Designing a nanobody against endodeoxyribonuclease RUS

A protein surface made of nonpolar loops, short stretches of strand and part of a helix poses two chemical problems at once. A binder must cover the hydrophobic side chains, and it must compensate any backbone groups that it cuts off from water. This site on endodeoxyribonuclease RUS presented such a surface to a nanobody (VHH).

Target sequence: MAVLIEKPCKSVLLPYPNKDLNPNKRLNPHVKAKVFKAAKNEAYTLAEKAGLKGIQQRKLRLLFSPPDRRRRDLDNMHASMKAALDGIALAIGCDDSEFCPIIIDRAPPVKGGSVLVEFYE

Starting nanobody: QVQLVESGGGLVQAGGSLRLSCAASGFTFSIFLMAWFRRAPGKEREFVAAIVWSSGSTFYTDSVKGRFTISRDHAKNTVSLQMNSLRPEDTAVYYCAALVVDPETNAADYYWGQGTRVTVSA

Predicted structure:
């Protein structure tokens, strides 16, 4: 278990993804598109404020702190981050397909949940 | 400048107990979580325990579960590690770490202490 092994080059703390972004959630396509766009715009804004524009790192770790102790599938947690990763990529000036590797990890629950996005050499 | 100062290390016999403390100062930003890591001679630094600052939620590496307890004191800005039933393999330099978040930008950064030595004799 490797929660805090290395110091990243940059990090930004994001809100936990909206539950409607879970790929198992069945939604009207217009509602899903609206939620997706809002999450992308939010992540874009936070990435800009955190100073991520122009960074060169593409190795990421996503550290999920869920809002409660309910069991959650890591694959679904990662899939729910698609909109946020698109927004971060836009802020950096790259495509989210350039993020590789992406390490997915868990941390203890926090009020409201959060996702720490860490960038490594 | 954020500073983390560990204390409480020393020499103890196997089966004994020690309590480590880490005093945090110089914060203008929010602590998100605090953690203990350790480095045994000739090995890489490994995670031991973490506590989420706001909620008190804890997380432990398997080899210390049931023996070590991490706790926090908001008033003193300290995190502590109570180490019971110590074994020779717990011998290491123990490091305090803090993940700190700027509430205006959500930028996050890690800070590390200098370490405190724990020696567990057979």
């Amino acid at each position: 278990m490797a929660v805090l092994i290395e110091k990243p080059c940059k990090s930004v703390l994001l809100p936990y993804p909206n539950k409607d972004l879970n790929p198992n959630k069945r939604l009207n396509p217009h509602v899903k598109a609206k939620v997706f766009k809002a999450a992308k715009n939010e992540a874009y804004t936070l990435a800009e404020k955190a100073g991520l524009k122009g960074i060169q790192q593409r190795k990421l770790r996503l550290l999920f702190s869920p809002p409660d102790r309910r069991r959650r599938d890591l694959d679904n947690m990662h899939a729910s981050m698609k909109a946020a990763l698109d927004g971060i990529a836009l802020a950096i000036g790259c495509d989210d397909s350039e993020f590789c590797p992406i390490i997915i990890d868990r941390a203890p629950p926090v009020k409201g949940g959060s996702v720490l996005v860490e960038f490594y050499e | 400048q954020v500073q983390l100062v560990e204390s409480g290390g020393g020499l103890v016999q196997a089966g004994g107990s020690l309590r480590l403390s880490c005093a945090a100062s110089g914060f203008t930003f929010s602590i998100f979580l605090m953690a203990w890591f350790r480095r045994a001679p000739g090995k890489e630094r490994e995670f031991v325990a973490a506590i989420v600052w706001s909620s008190g939620s804890t997380f432990y590496t398997d080899s210390v579960k049931g023996r070590f307890t991490i706790s926090r004191d908001h008033a003193k800005n300290t995190v502590s590690l109570q180490m019971n039933s110590l074994r020779p393999e717990d011998t290491a330099v123990y490091y305090c770490a803090a993940l700190v978040v700027d509430p205006e930008t959500n930028a996050a950064d890690y800070y590390w202490g200098q370490g405190t030595r724990v020696t567990v004799s057979a």

All structures and changes in binding described here were predicted by computation, and none was measured. Residues are numbered sequentially along each chain, without an antibody numbering scheme. Each trial mutated the incumbent, the best design so far, and was compared with it. The first incumbent, the starting nanobody, could not be placed reliably on the target.

1. Mutating Phe29 to Ser in CDR1 and Phe59 to Trp in CDR2 was predicted to be very helpful. The nanobody now took up a defined position, with Trp59 against target Met1, Leu4, Ala107 and Pro108 and hydrogen-bonded to the backbone of target Ala2. Ser29 made no lasting contact. An indole offers more surface than a phenyl ring and adds an NH donor, which suggested a role for Trp59, although this trial did not separate the mutations. Both were carried forward.

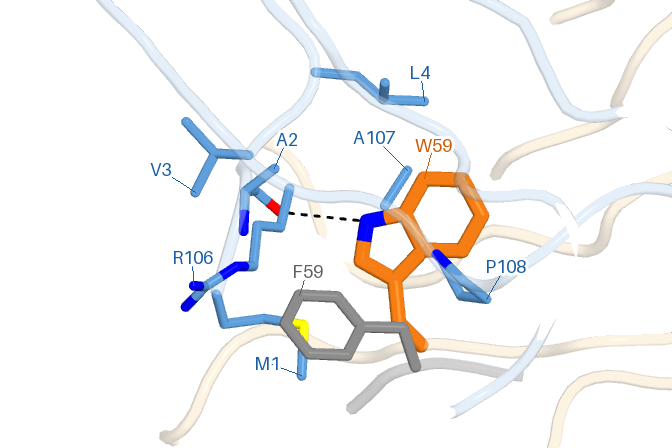
Phe59 to Trp, with the old side chain in gray, the new one in orange, and target residues including Met1, Ala2, Leu4 and Pro108 in blue. Dashes in these pictures mark polar contacts in a single prediction; only those that persist from model to model count as bonds in the text.

2. Val52 to Asp, Ser57 to Glu and Asn106 to Asp together were far inferior by the score. In the incumbent's CDR2, Val52 had rested on target Val110 and Ser57 on target Pro108. Asn106, in CDR3, had hydrogen-bonded to the backbone of target Leu13 and touched target Leu46. The variant had no dependable placement, perhaps because carboxylates are costly to bury against nonpolar groups, and it was discarded.

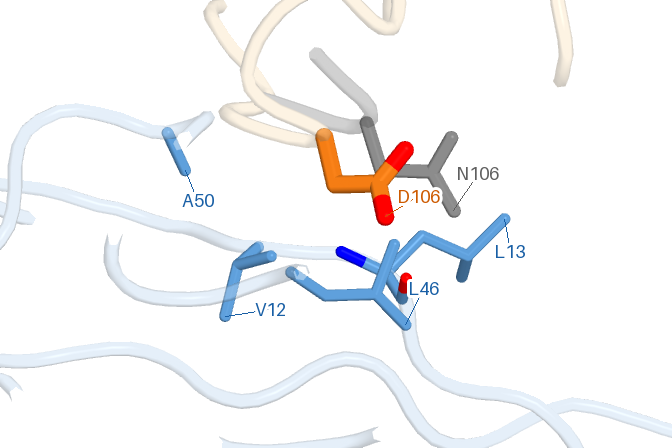
Asn106 to Asp, overlaid on the earlier design's pose, near target Val12, Leu13, Leu46 and Ala50.

3. The single CDR1 mutation Leu33 to Tyr was superior by the score. Leucine had touched target Leu4, whereas tyrosine reached target Leu63 and hydrogen-bonded to target Ser65. Elsewhere, binder Tyr110 gained contacts with target Ile5 and Glu118, while binder Phe37 lost target Leu4. The benefit could therefore have come from the longer, hydroxyl-tipped side chain or from the wider adjustment. This design became the incumbent.

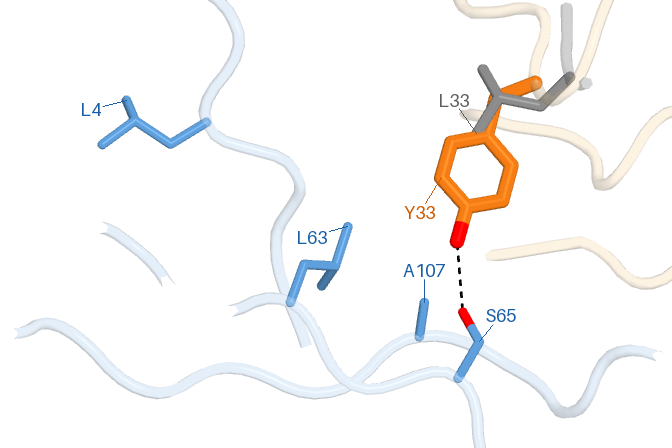
Leu33 to Tyr among target Leu4, Leu63, Ser65 and Ala107.

4. Pairing Trp59 to Phe with Asn106 to Gly was predicted to be very harmful. Trp59 had been covering target Met1, Val3, Ala107 and Pro108, and Asn106 had held target Leu13 and Leu46. No convincing complex remained. The smaller ring may have covered too little, and glycine may have loosened CDR3 as well as removing a side chain. Neither mutation was kept.

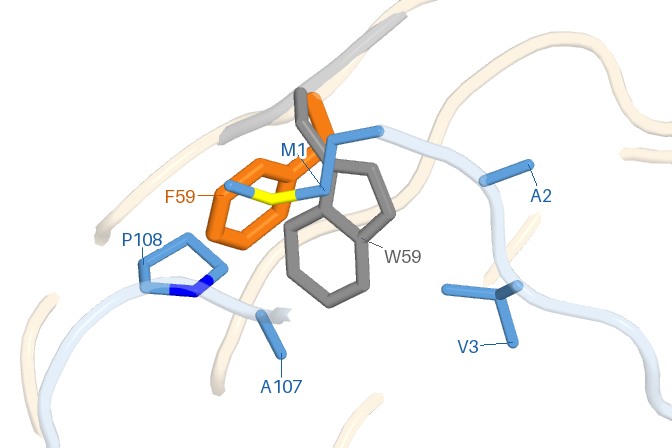
Trp59 to Phe, superimposed on the earlier pose, with target Met1, Val3, Ala107 and Pro108.

5. Phe32 to Tyr, combined with Trp59 to Phe and Asn106 to Gly, was also far inferior by the score. Phe32 in CDR1 had lain against target Leu13 and Val110, nonpolar side chains with little to offer a hydroxyl. The variant again lacked a reliable placement and was dropped. Since the other two mutations had already produced that result, little could be learned about Tyr32.

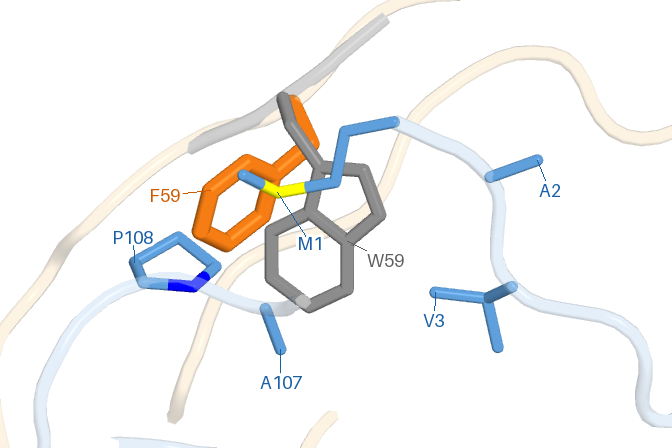
Trp59 to Phe beside target Met1, Ala2, Val3 and Pro108, drawn in the earlier design's pose.

6. Tyr33 to Leu with Tyr110 to Arg in CDR3 was predicted to be strongly harmful. Leu33 touched target Val3 and Leu4 in place of Leu63 and Ser65, undoing a helpful mutation. Tyr110 had contacted target Ile5 and Pro8 and hydrogen-bonded to target Glu118. Arginine kept those neighbors, formed a salt bridge with Glu118 and bonded to the backbone of target Ile5 and Glu6, but it also came close to target Arg61. Charge repulsion and the loss of Tyr33 may have outweighed the new bonds. The incumbent stood.

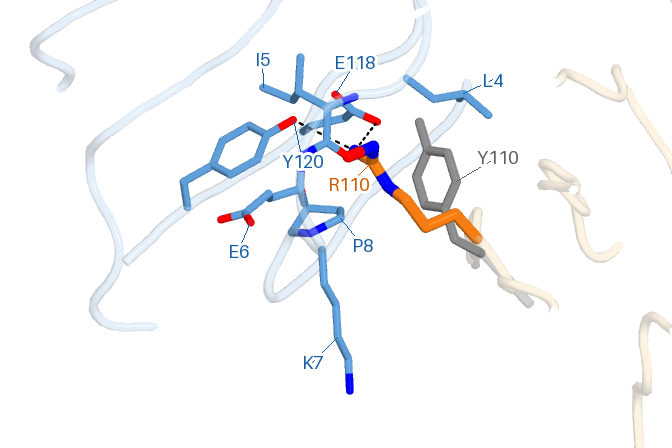
Tyr110 to Arg with target Leu4, Ile5, Glu6, Pro8 and Glu118.

7. Two adjacent CDR3 mutations, Thr105 to Ile and Asn106 to Asp, gave a far inferior design by the score. The original residues had met the target helix at Lys49 and Leu46, respectively, and the variant could not be positioned with confidence. Aspartate resembles asparagine in shape but lacks its side-chain donor, so a bond to the backbone of target Leu13 was plausibly lost. Ile105 may also have contributed, and both were rejected.

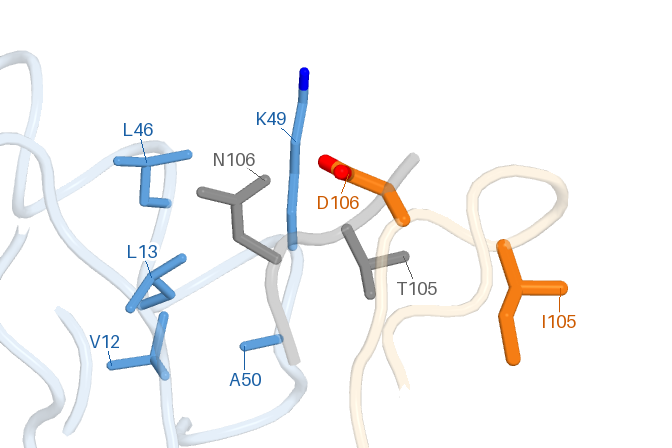
Thr105 to Ile and Asn106 to Asp, laid over the earlier pose, near target Leu13, Leu46 and Lys49.

8. Trp59 to Phe, Ala97 to Ile and Ala108 to Ser were jointly predicted to be very harmful. In CDR3, Ala97 had made no persistent target contact, while Ala108 had sat against target Ser11 with a hydrogen bond between their backbones. No credible complex emerged. Reduced coverage at binder position 59 or crowding at either alanine could have been responsible, and the incumbent was retained.

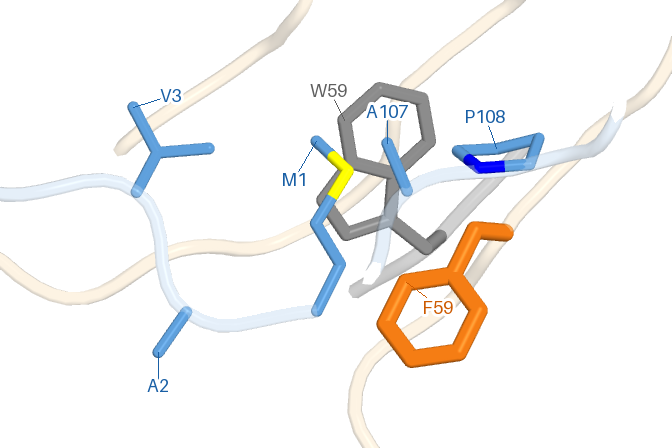
Trp59 to Phe facing target Met1, Ala2, Val3, Ala107 and Pro108.

9. By the score, Tyr33 to Ser with Ala107 to Gly was far inferior. Ser33 no longer reached target Leu63 or Ser65. Binder Ala107, in CDR3, had pressed against Ala50 of the target helix, whereas glycine only grazed target Ser11, Val12 and Ala50. Binder Phe37 and Tyr110 also lost target Ile5, and Trp59 lost target Val3. Trimming both side chains appeared to loosen the wider interface, and neither change was adopted.

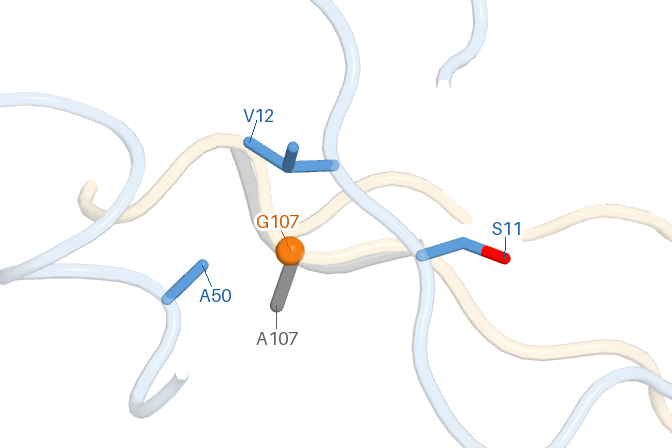
Binder Ala107 to Gly next to target Ser11, Val12 and Ala50.

10. On its own, Ala108 to Asn was predicted to be very harmful. Alanine had paired its backbone with that of target Ser11, but with asparagine the nanobody had no trustworthy placement. Backbone pairing draws two chains close together, so there was probably too little room for a larger, polar side chain. Alanine stayed.

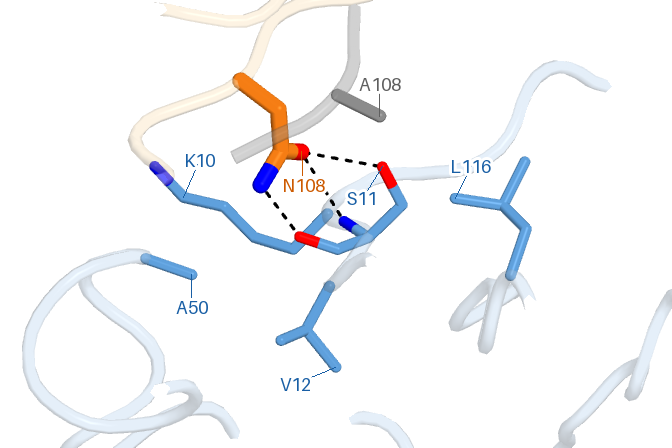
Ala108 to Asn amid target Lys10, Ser11, Val12, Ala50 and Leu116.

11. Tyr33 to His, Ser55 to Asn and Tyr110 to Phe together were superior by the score. In CDR2, Ser55 had only brushed target Pro109, and the longer asparagine hydrogen-bonded to its backbone. Phe110 settled on target Leu4, giving up tyrosine's contacts with target Ile5, Pro8 and Glu118. His33 lost target Leu63 and Ser65 and found no stable partner. Binder Phe37 and Trp59 also moved onto Leu4, at the expense of target Ile5, Val3 and Ala107, and Trp59 regained its bond to the backbone of target Ala2. Either the aromatic cluster around Leu4 or the added hydrogen bonds could have explained the gain. All three mutations entered the incumbent.

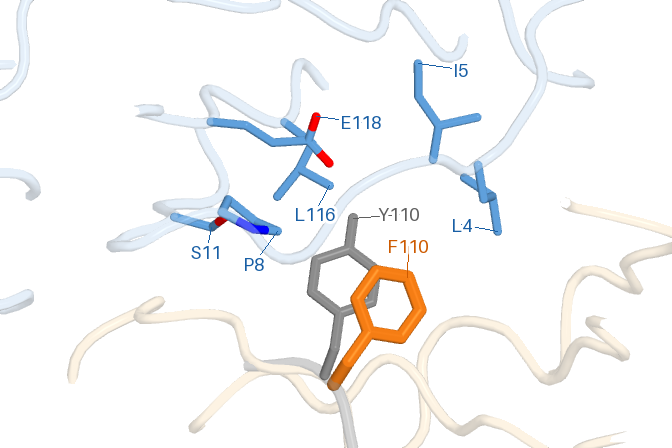
Tyr110 to Phe with target Leu4, Ile5, Pro8 and Glu118.

12. Changing Ser57 to Glu and Trp59 to Ile was predicted to be strongly harmful. Glu57 preserved serine's contact with target Pro108 and added a salt bridge to target Arg69. Ile59 touched target Met1 and Val3, but lost target Leu4, Pro108 and the bond to Ala2. The ion pair apparently could not make up for the missing indole, although the two effects were not separated. The variant was set aside.

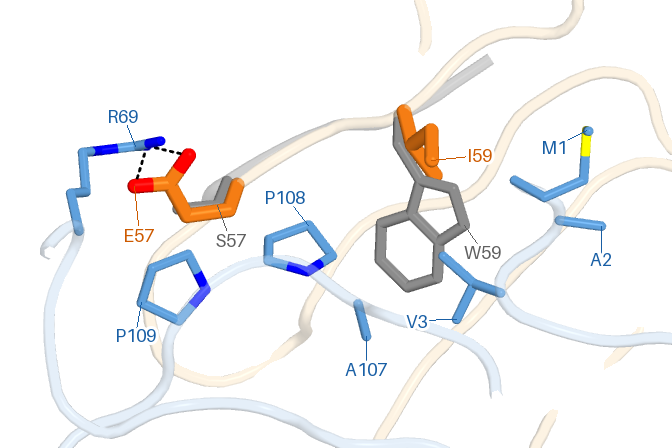
Ser57 to Glu and Trp59 to Ile near target Met1, Val3, Arg69 and Pro108.

13. Made alone, Trp59 to Phe was far inferior by the score. Tryptophan had spanned target Met1, Leu4 and Pro108 while bonding to the backbone of target Ala2, and without it no reliable complex was predicted. This isolated the importance of Trp59, which was kept. An aromatic ring was not sufficient, presumably because the site needed the indole's breadth, its NH, or both.

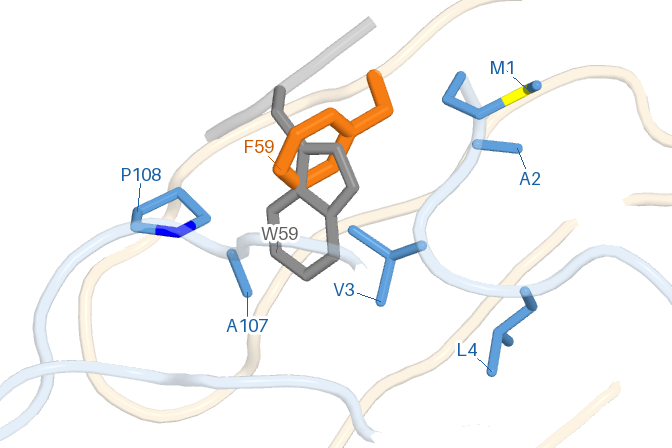
Trp59 to Phe alongside target Met1, Ala2, Leu4 and Pro108.

14. The CDR3 combination of Thr105 to Asp, Asn106 to Asp and Ala108 to Ser was predicted to be very harmful. The original residues had engaged target Lys49, Leu13, Leu46 and Ser11, and the variant had no well-defined position. Any attraction between Asp105 and target Lys49 may have been outweighed by desolvating adjacent carboxylates, losing the asparagine donor or crowding the backbone pairing. The incumbent was unchanged.

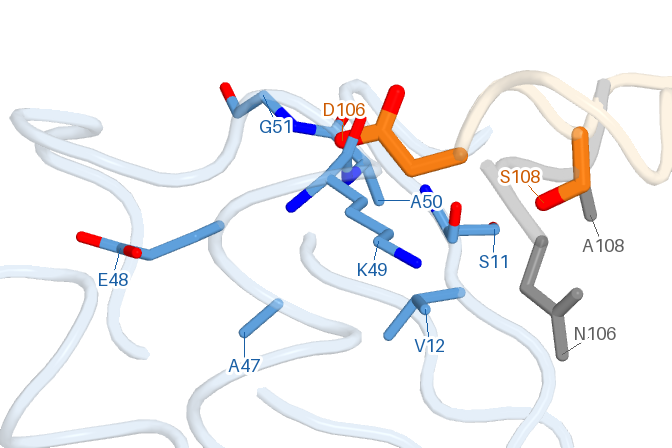
Asn106 to Asp and Ala108 to Ser, overlaid on the earlier pose, with target Ser11, Val12, Lys49 and Ala50.

15. Trp59 to Met produced a far inferior design by the score. Methionine retained only the contact with target Pro108, losing target Met1, Leu4 and the bond to Ala2. A flexible hydrophobic chain seemed unable to replace a broad, rigid ring bearing a donor, so tryptophan remained.

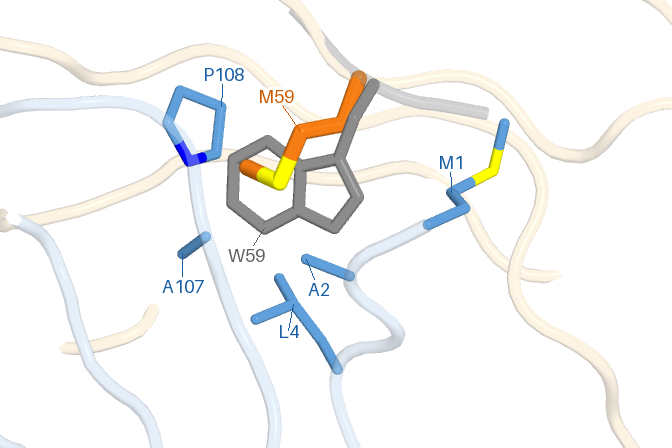
Trp59 to Met among target Met1, Ala2, Leu4, Ala107 and Pro108.

The best design overall came from trial 11. It differed from the start by Phe29 to Ser, Leu33 to His, Ser55 to Asn, Phe59 to Trp and Tyr110 to Phe. It was far superior to the start by the score, although its interface was predicted with only moderate confidence.

Final nanobody: QVQLVESGGGLVQAGGSLRLSCAASGFTSSIFHMAWFRRAPGKEREFVAAIVWSNGSTWYTDSVKGRFTISRDHAKNTVSLQMNSLRPEDTAVYYCAALVVDPETNAADFYWGQGTRVTVSA

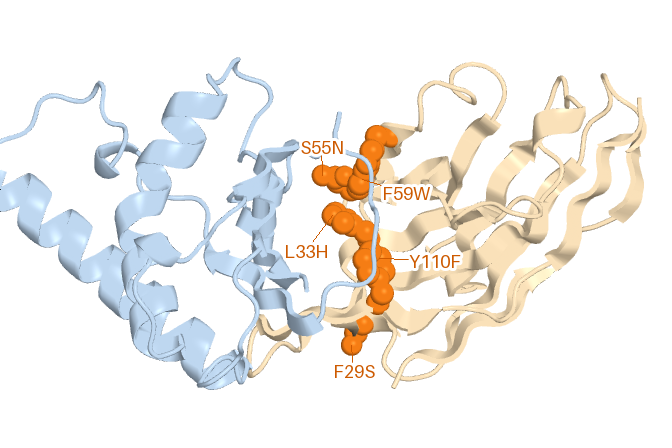
The whole final complex, with the target in pale blue, the binder in pale orange and the side chains that differ from the start as orange spheres.

The predictions favored, most clearly, tryptophan at binder position 59, where it joined the target's N-terminal residues to target Pro108. Phenylalanine and methionine were poor substitutes, as was isoleucine in a double mutant. The preferred design also surrounded target Leu4 with binder Phe37, Phe47, Ala50 and Phe110, and covered target Leu13, Pro108 and Val110 with the nonpolar Phe32, Val52 and Val101. Asn55 supplied a donor to the backbone of target Pro109, though its separate value was untested. At binder position 33, tyrosine was preferred to leucine, but the best design needed no steady contact there.

Along the target's strand and helix, the predictions favored keeping binder Thr105, Asn106, Ala107 and Ala108, a run of compact, neutral residues with backbone bonds to target Ser11 and Leu13. The case for a small side chain was most direct at position 108, since the others were changed only in combination. The changes to avoid were replacing the indole at 59, adding polar bulk at 108 and, less certainly, putting glycine at 106 or 107 or new charges into this largely nonpolar interface, even where a salt bridge could form.